Designing a nanobody against a Parahaliea mediterranea phosphatase

A methionine, with its flexible, greasy side chain, sits on a loop at one side of this binding site, near helices that carry arginines. The target is a TIGR01244 family phosphatase from Parahaliea mediterranea, and the binder is a nanobody. Every structure and outcome here is computed, not measured.

Target sequence: MNIVELAPGVGASEQIDPRDMPAIAAAGYKVVLNNRPDGEVPGQPGSAEIAAAAAAHGLEYRYLPVTAMNFPGAALADVAAAFDGDGPVLAYCRSGTRSTNLWVVSRPAGERADARERARQLGYDLSMADRLLAGH

Starting nanobody: QVQLQESGGGLVQAGGSLRLSCKASGIIFSLYLVTWYRQAPGKERELVALIYPDGTTKTVDSVKGRFTISRDNVQNTVYLEMNNLKPEDTAVYYCNAIEQYDFRGYWGQGTQVTVSS

Computed backbone of the complex, before any changes:
């Protein structure tokens, strides 16, 4: 499991496994945010399975699945609440890229340029965030 | 190595038609959100039309009814059919592809469309 710190208290990760929950909790995260729709690949840990593992370790679980088909998948205020709520958040999808694009678009307007540059320096492709923020 | 190659641009009289093509190598376009953008001199790049992996499309109001985006999965090519062209449509047209799950994006180098009055 490879966690990339997007900001203090905000991590992005590739697909996690239920067995990662002790390490996630030990790293200080309080919320697991799942941005990966169930059923993308055979053997993918499902939302219910991850939620149960998170609960067993005292972590809040949130499910906000997205693909390019429905990005950002919810009202931006709800996406922002998922990242800015109840303590340190680990967001994940397949590679962390969808989660990072969601984080960028959910920032307050005055913070988006810095968030975008941070995510770009970390190596994330921001094509989808850029498209949304340009009004598309 | 992924490459997107636009073609079909050129000089056309107002009221005329052109068909742009964007051919991909190194990716399978049916797994991608494919978008045509355009950029006129001194202006920001703007979205024109897009096609989703499921085949649904979107076209911006300024070209609605005149431009149509389509995809040929056998040839791994996306088209922009442009009818009733106006001088305002003069721009470099770019193809962009975003993979639906990992959001990896690619750009072509562009093809010039010039509409004379």
């Amino acid at each position: 499991m490879n966690i990339v710190e997007l900001a203090p208290g905000v991590g992005a990760s590739e697909q996690i496994d239920p067995r990662d929950m002790p390490a996630i909790a030990a790293a200080g995260y309080k919320v697991v945010l799942n941005n990966r729709p169930d059923g993308e690949v055979p053997g993918q840990p499902g939302s219910a399975e991850i939620a149960a593992a998170a609960a067993a370790h005292g972590l809040e679980y949130r499910y906000l699945p997205v693909t390019a088909m429905n990005f950002p998948g919810a009202a931006l205020a709800d996406v922002a609440a998922a990242f800015d709520g109840d303590g340190p958040v680990l967001a994940y999808c397949r590679s962390g890229t969808r989660s990072t694009n969601l984080w960028v678009v959910s920032r307050p307007a005055g913070e988006r340029a810095d968030a975008r540059e941070r995510a770009r320096q970390l190596g994330y492709d921001l094509s989808m965030a850029d498209r949304l923020l340009a009004g598309h | 190595q992924v490459q997107l190659q636009e073609s079909g641009g050129g000089l056309v009289q107002a009221g005329g038609s052109l068909r742009l093509s964007c051919k991909a190598s190194g990716i399978i376009f049916s797994l991608y959100l494919v978008t045509w953008y355009r950029q006129a001199p001194g202006k920001e790049r703007e979205l024109v039309a897009l096609i989703y992996p499921d085949g649904t499309t979107k076209t911006v109001d300024s070209v609605k009814g005149r431009f149509t985006i389509s995809r040929d999965n056998v040839q791994n090519t996306v088209y922009l059919e442009m009818n009733n062209l106006k001088p305002e449509d003069t721009a470099v047209y770019y193809c962009n592809a975003i993979e639906q799950y990992d959001f990896r994006g690619y750009w072509g180098q562009g093809t010039q469309v010039t509409v004379s009055s």

Numbering is sequential along each chain. Each step is compared with the working design, the best so far.

1. What does tyrosine in place of Leu50 do in the binder's CDR2? The predicted effect is positive. Leucine only grazes the target's Arg131, whereas tyrosine packs against it, probably because a flat ring offers arginine a broader surface. Tyr50 joins the working design.

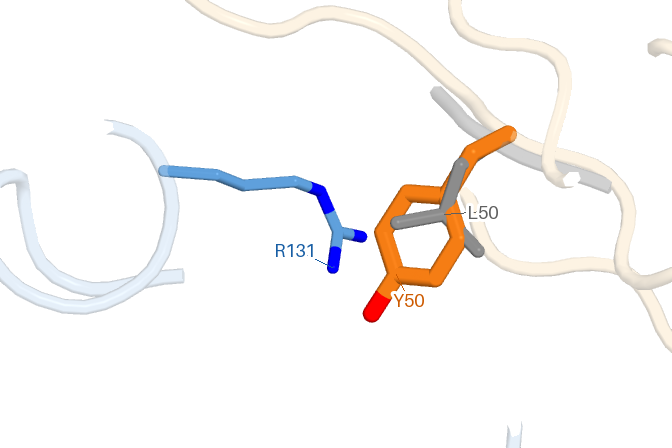
Tyrosine in place of Leu50 near Arg131, with the old side chain gray, the new one orange and target residues blue. Only one of the repeated predictions is pictured each time, with dashes for its possible hydrogen bonds; the description keeps to bonds found in a majority of the models.

2. How about phenylalanine in place of Leu33 in CDR1, with leucine in place of Tyr52 in CDR2? The pair ranks far lower and is dropped. Leu33 rests against the target's Ala68, Met128 and Arg131, and Tyr52 against Met69, but the variant has no reliable placement. Crowding at 33 or lost ring contact at 52 could be responsible.

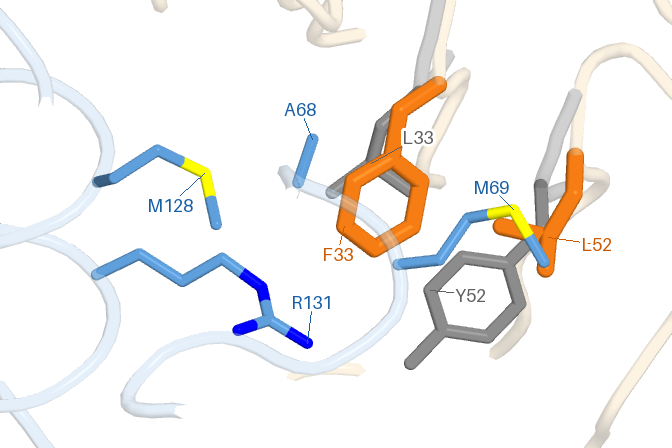
Phenylalanine in place of Leu33 and leucine in place of Tyr52, with the target's Ala68, Met69, Met128 and Arg131.

3. What follows from tyrosine in place of Pro53 in CDR2 and asparagine in place of Arg104 in CDR3? Together they underperform badly in silico and are discarded. Pro53 leans on the target's Met69, while Arg104 hardly reaches Asp125. With no dependable model of the new complex, added bulk and lost charge both remain suspects.

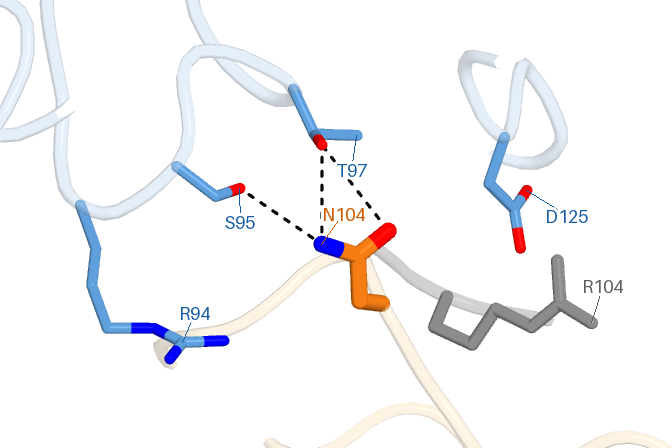
Asparagine in place of Arg104, with the target's Arg94, Ser95, Thr97 and Asp125.

4. And threonine in place of the binder's Pro53, alone? It ranks about level, so proline stays. Threonine packs on the target's Met69 as proline does, suggesting that another compact side chain can serve here.

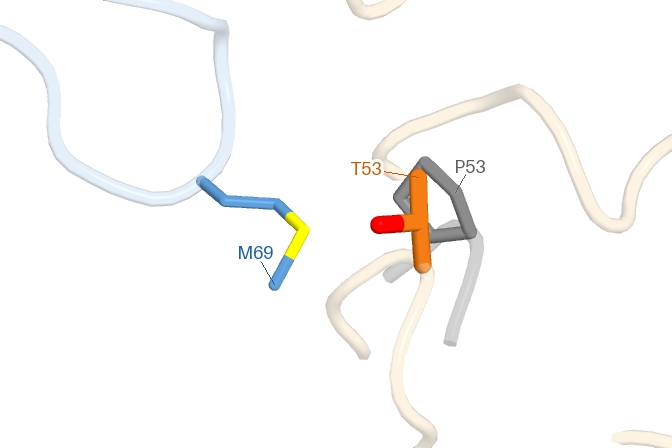
Threonine in place of Pro53 beside the target's Met69.

5. How does glutamate in place of the binder's Leu33 fare? It is predicted to weaken binding sharply, and leucine stays. The variant finds no convincing fit. Although the target's Arg131 is a possible charge partner, leucine also touches nonpolar Ala68 and Met128, where burying a charge may be costly.

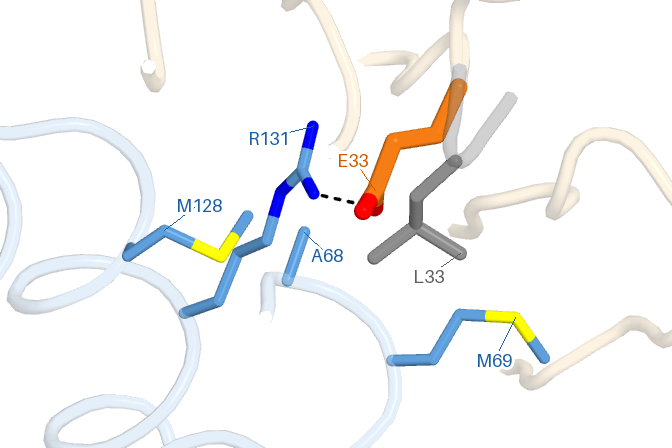
Glutamate in place of Leu33, with the target's Ala68, Met69, Met128 and Arg131.

6. What about tyrosine in place of Asp54 in CDR2, with glutamine in place of Asp102 in CDR3? The combination ranks much worse and is set aside. Asp54 touches the target's Met69, and Asp102 forms a salt bridge with Arg94 that neutral glutamine cannot reproduce. That loss is a plausible cause, but the variant's placement is uncertain and the tyrosine may contribute.

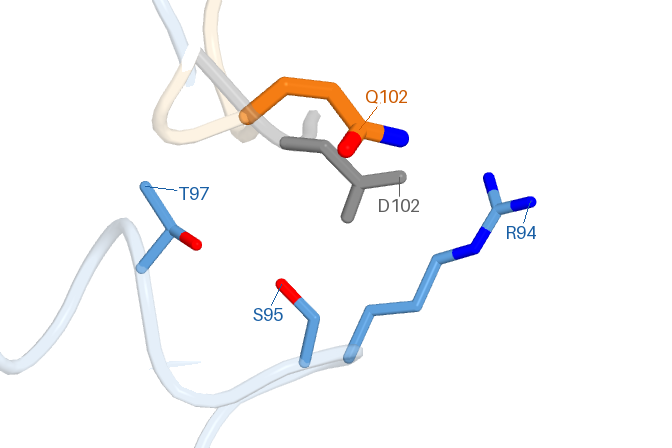
Glutamine in place of Asp102, laid onto the earlier design's pose, with the target's Arg94, Ser95 and Thr97.

7. What happens with histidine in place of Phe103 in CDR3? The predicted effect is strongly negative, so phenylalanine remains. Its ring nestles among the target's Thr67, Ala68, Phe71, Arg98, Asn101 and Met128. Histidine yields no trustworthy complex, perhaps because a smaller, polar ring fills this partly greasy pocket poorly.

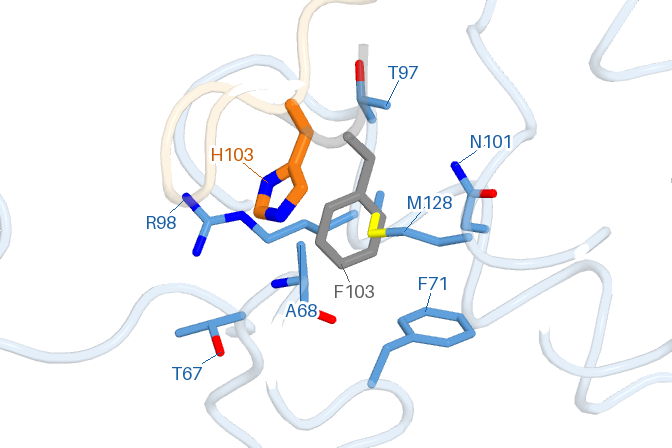
Histidine in place of Phe103, with target residues including Ala68, Phe71, Arg98 and Met128.

8. How do phenylalanine in place of the binder's Tyr50 and tryptophan in place of its Phe103 work together? They rank far lower, and neither is kept. The variant cannot be placed with confidence. Position 50 loses only a hydroxyl beside the target's Arg131, while tryptophan may overfill the pocket by Phe71, though the pairing leaves the cause open.

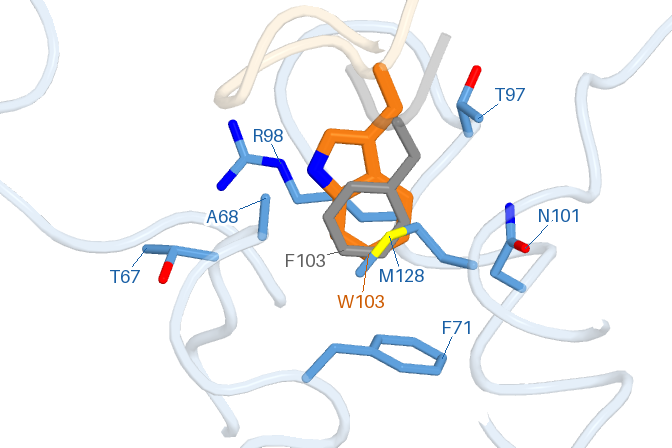
Tryptophan in place of Phe103, with target residues including Ala68, Phe71, Arg98 and Met128.

9. What comes of glutamate in place of Gln100 and serine in place of Gly105, both in CDR3? This variant outperforms the working design in silico and replaces it. Glu100 keeps the backbone hydrogen bond to the target's Ala68 and adds packing on Thr67 and Met69. Ser105 keeps the backbone bond to Asp125, while its hydroxyl adds bonds to Asp125 and Ser127. Either or both could account for the gain.

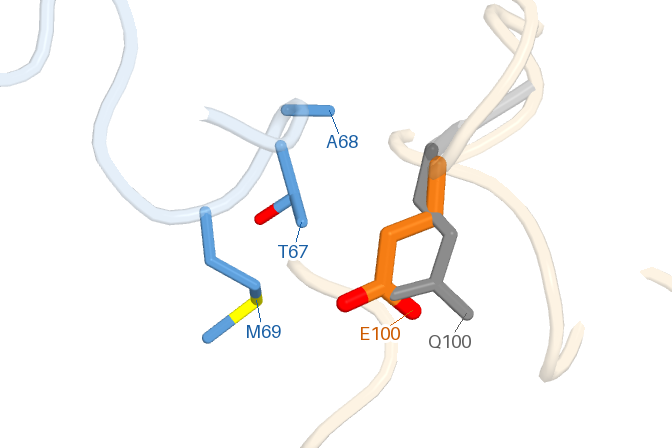
Glutamate in place of Gln100, with the target's Thr67, Ala68 and Met69.

10. What does lysine in place of the binder's Ser105 bring? It ranks far worse, and serine is retained. No credible arrangement emerges, despite the opposite charge on the target's Asp125. Lysine is probably too long for a spot where glycine fits and serine bonds at short range with Asp125 and Ser127.

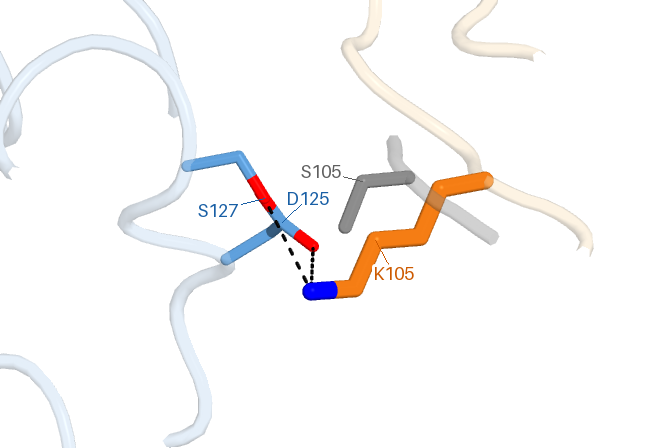
Lysine in place of Ser105, with the target's Asp125 and Ser127.

11. How does threonine in place of Tyr101 affect CDR3? The change is predicted to weaken binding greatly and is dropped. Threonine still touches the target's Glu40 and keeps the backbone bond to Arg98, but loses the ring's packing on Thr67 and Arg98. A new hydrogen bond from the binder's Asp102 to the target's Ser95 apparently cannot make up for that surface.

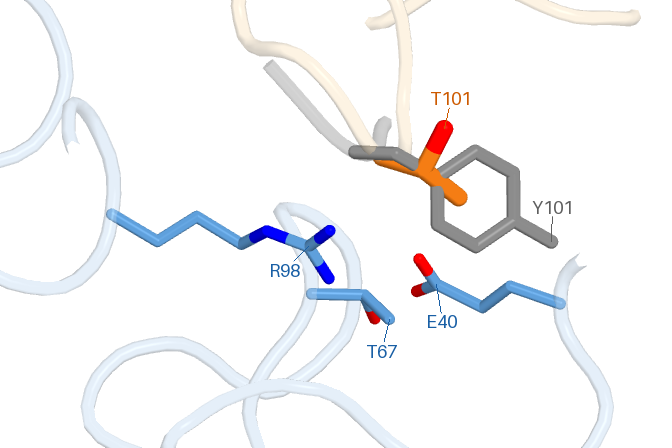
Threonine in place of Tyr101, with the target's Glu40, Thr67 and Arg98.

12. What about aspartate in place of the binder's Glu100? It ranks lower, so glutamate stays. The shorter acid keeps the backbone pairing with the target's Ala68, packs on that residue, and adds hydrogen bonds to Thr67 and the backbone of Ala68 and Met69. However, its packing on Thr67 and Met69 goes, as does the binder's Tyr101 packing on the target's Arg98. Reach may matter more here than extra bonds.

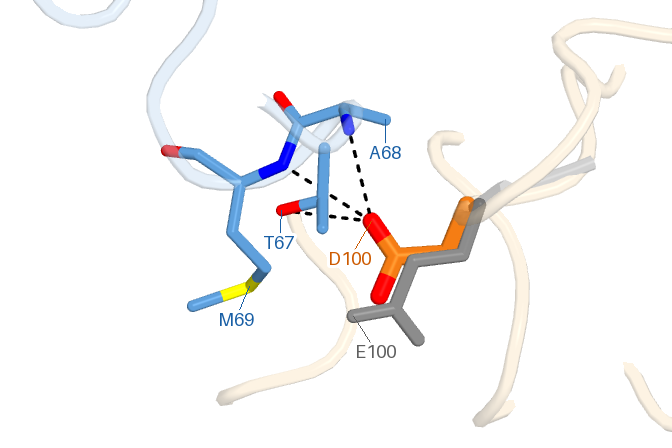
Aspartate in place of Glu100, with the target's Thr67, Ala68 and Met69.

13. What is the effect of glutamate in place of the binder's Phe103? It underperforms by a wide margin in silico and is not kept. As with histidine, the binding arrangement is unresolved. The target's Arg98 is nearby, but a charged side chain seems a poor substitute for a ring against Phe71 and Met128.

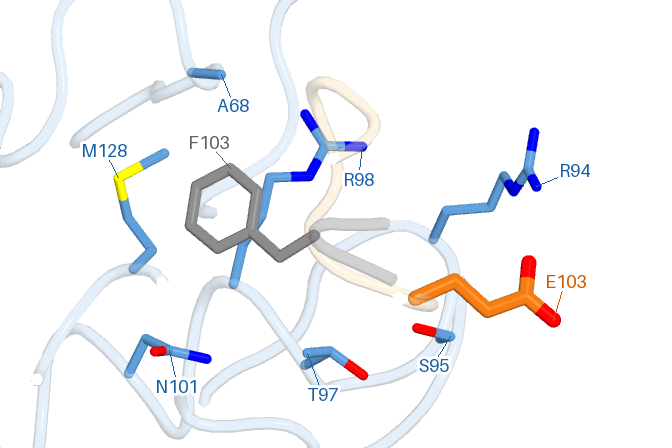
Glutamate in place of Phe103, laid onto the earlier design's pose, with target residues including Ala68, Arg98 and Met128.

14. How does glutamine in place of the binder's Leu33 fare? It ranks higher and enters the working design. Leucine by now packs on the target's Ala68 and Arg131; glutamine still touches Ala68 and hydrogen-bonds to its backbone and to Arg131. Unlike glutamate, a neutral amide can donate as well as accept hydrogen bonds, which may explain their different results. Elsewhere, the binder's Thr35, Leu47 and Glu100 gain contacts with Arg131, Ala134 and Thr67 respectively, while its Asp54 leaves Met69 and its Tyr101 stops packing on Arg98.

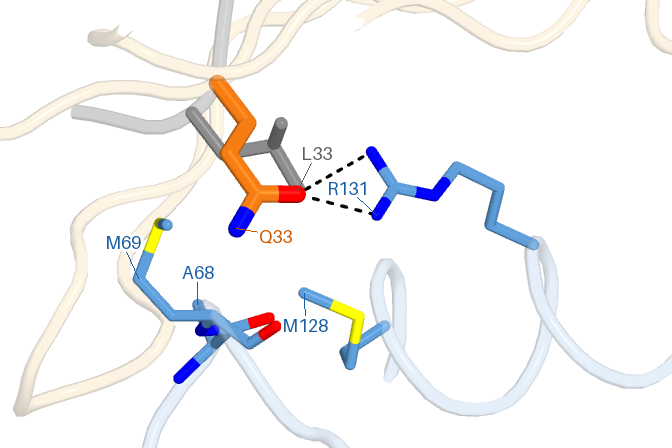
Glutamine in place of Leu33, with the target's Ala68, Met69, Met128 and Arg131.

15. What happens in CDR3 with threonine in place of Ile98 and histidine in place of Tyr101? The predicted effect is heavily negative, and both are discarded. Ile98 packs on the target's Ser127 and Met128, and Tyr101 on Glu40 and Thr67. Both replacements are smaller and more polar, but without a reliable model neither can be singled out.

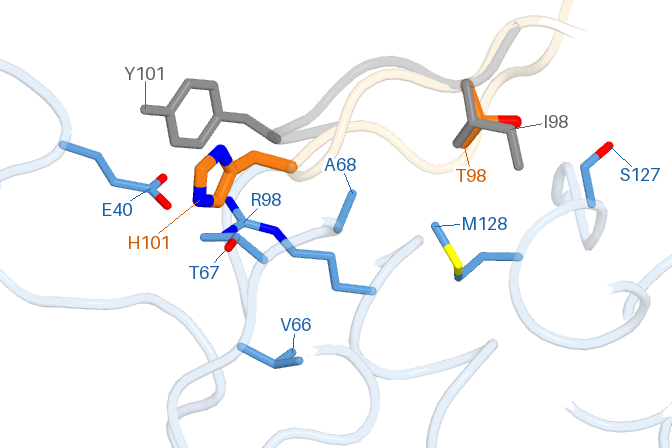
Histidine in place of Tyr101 and threonine in place of Ile98, laid onto the earlier design's pose, with target residues including Glu40, Thr67, Ser127 and Met128.

The best design comes from step 14 and carries Gln33, Tyr50, Glu100 and Ser105. It ranks far higher than the start, with a confidently predicted interface.

Final nanobody: QVQLQESGGGLVQAGGSLRLSCKASGIIFSLYQVTWYRQAPGKERELVAYIYPDGTTKTVDSVKGRFTISRDNVQNTVYLEMNNLKPEDTAVYYCNAIEEYDFRSYWGQGTQVTVSS

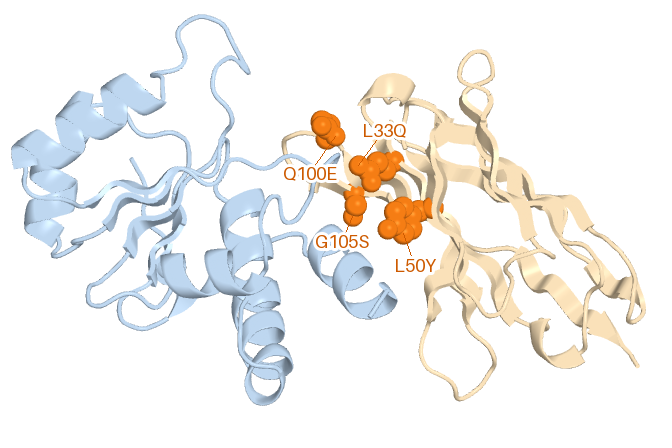
The final complex, with the target pale blue, the binder pale orange and side chains that differ from the start as orange spheres.

So what does this target want? In the binder's CDR3, the predictions favor phenylalanine at 103, in the pocket by the target's Phe71 and Met128, and tyrosine at 101 against Glu40 and Thr67. They prefer glutamate to aspartate at 100, along the loop from Thr67 to Met69, and a small serine at 105 beside Asp125 and Ser127. Around the target's Arg131, they favor a neutral amide at binder position 33 and tyrosine at 50.

The models also retain the binder's Asp102 salt bridge to Arg94, Ile98 against Met128 and Tyr52 against Met69, though none is tested alone. Binder position 53 accepts proline or threonine. The predictions argue against histidine or glutamate at 103, threonine at 101, glutamate at 33 and lysine at 105, even where an opposite charge on the target looks inviting.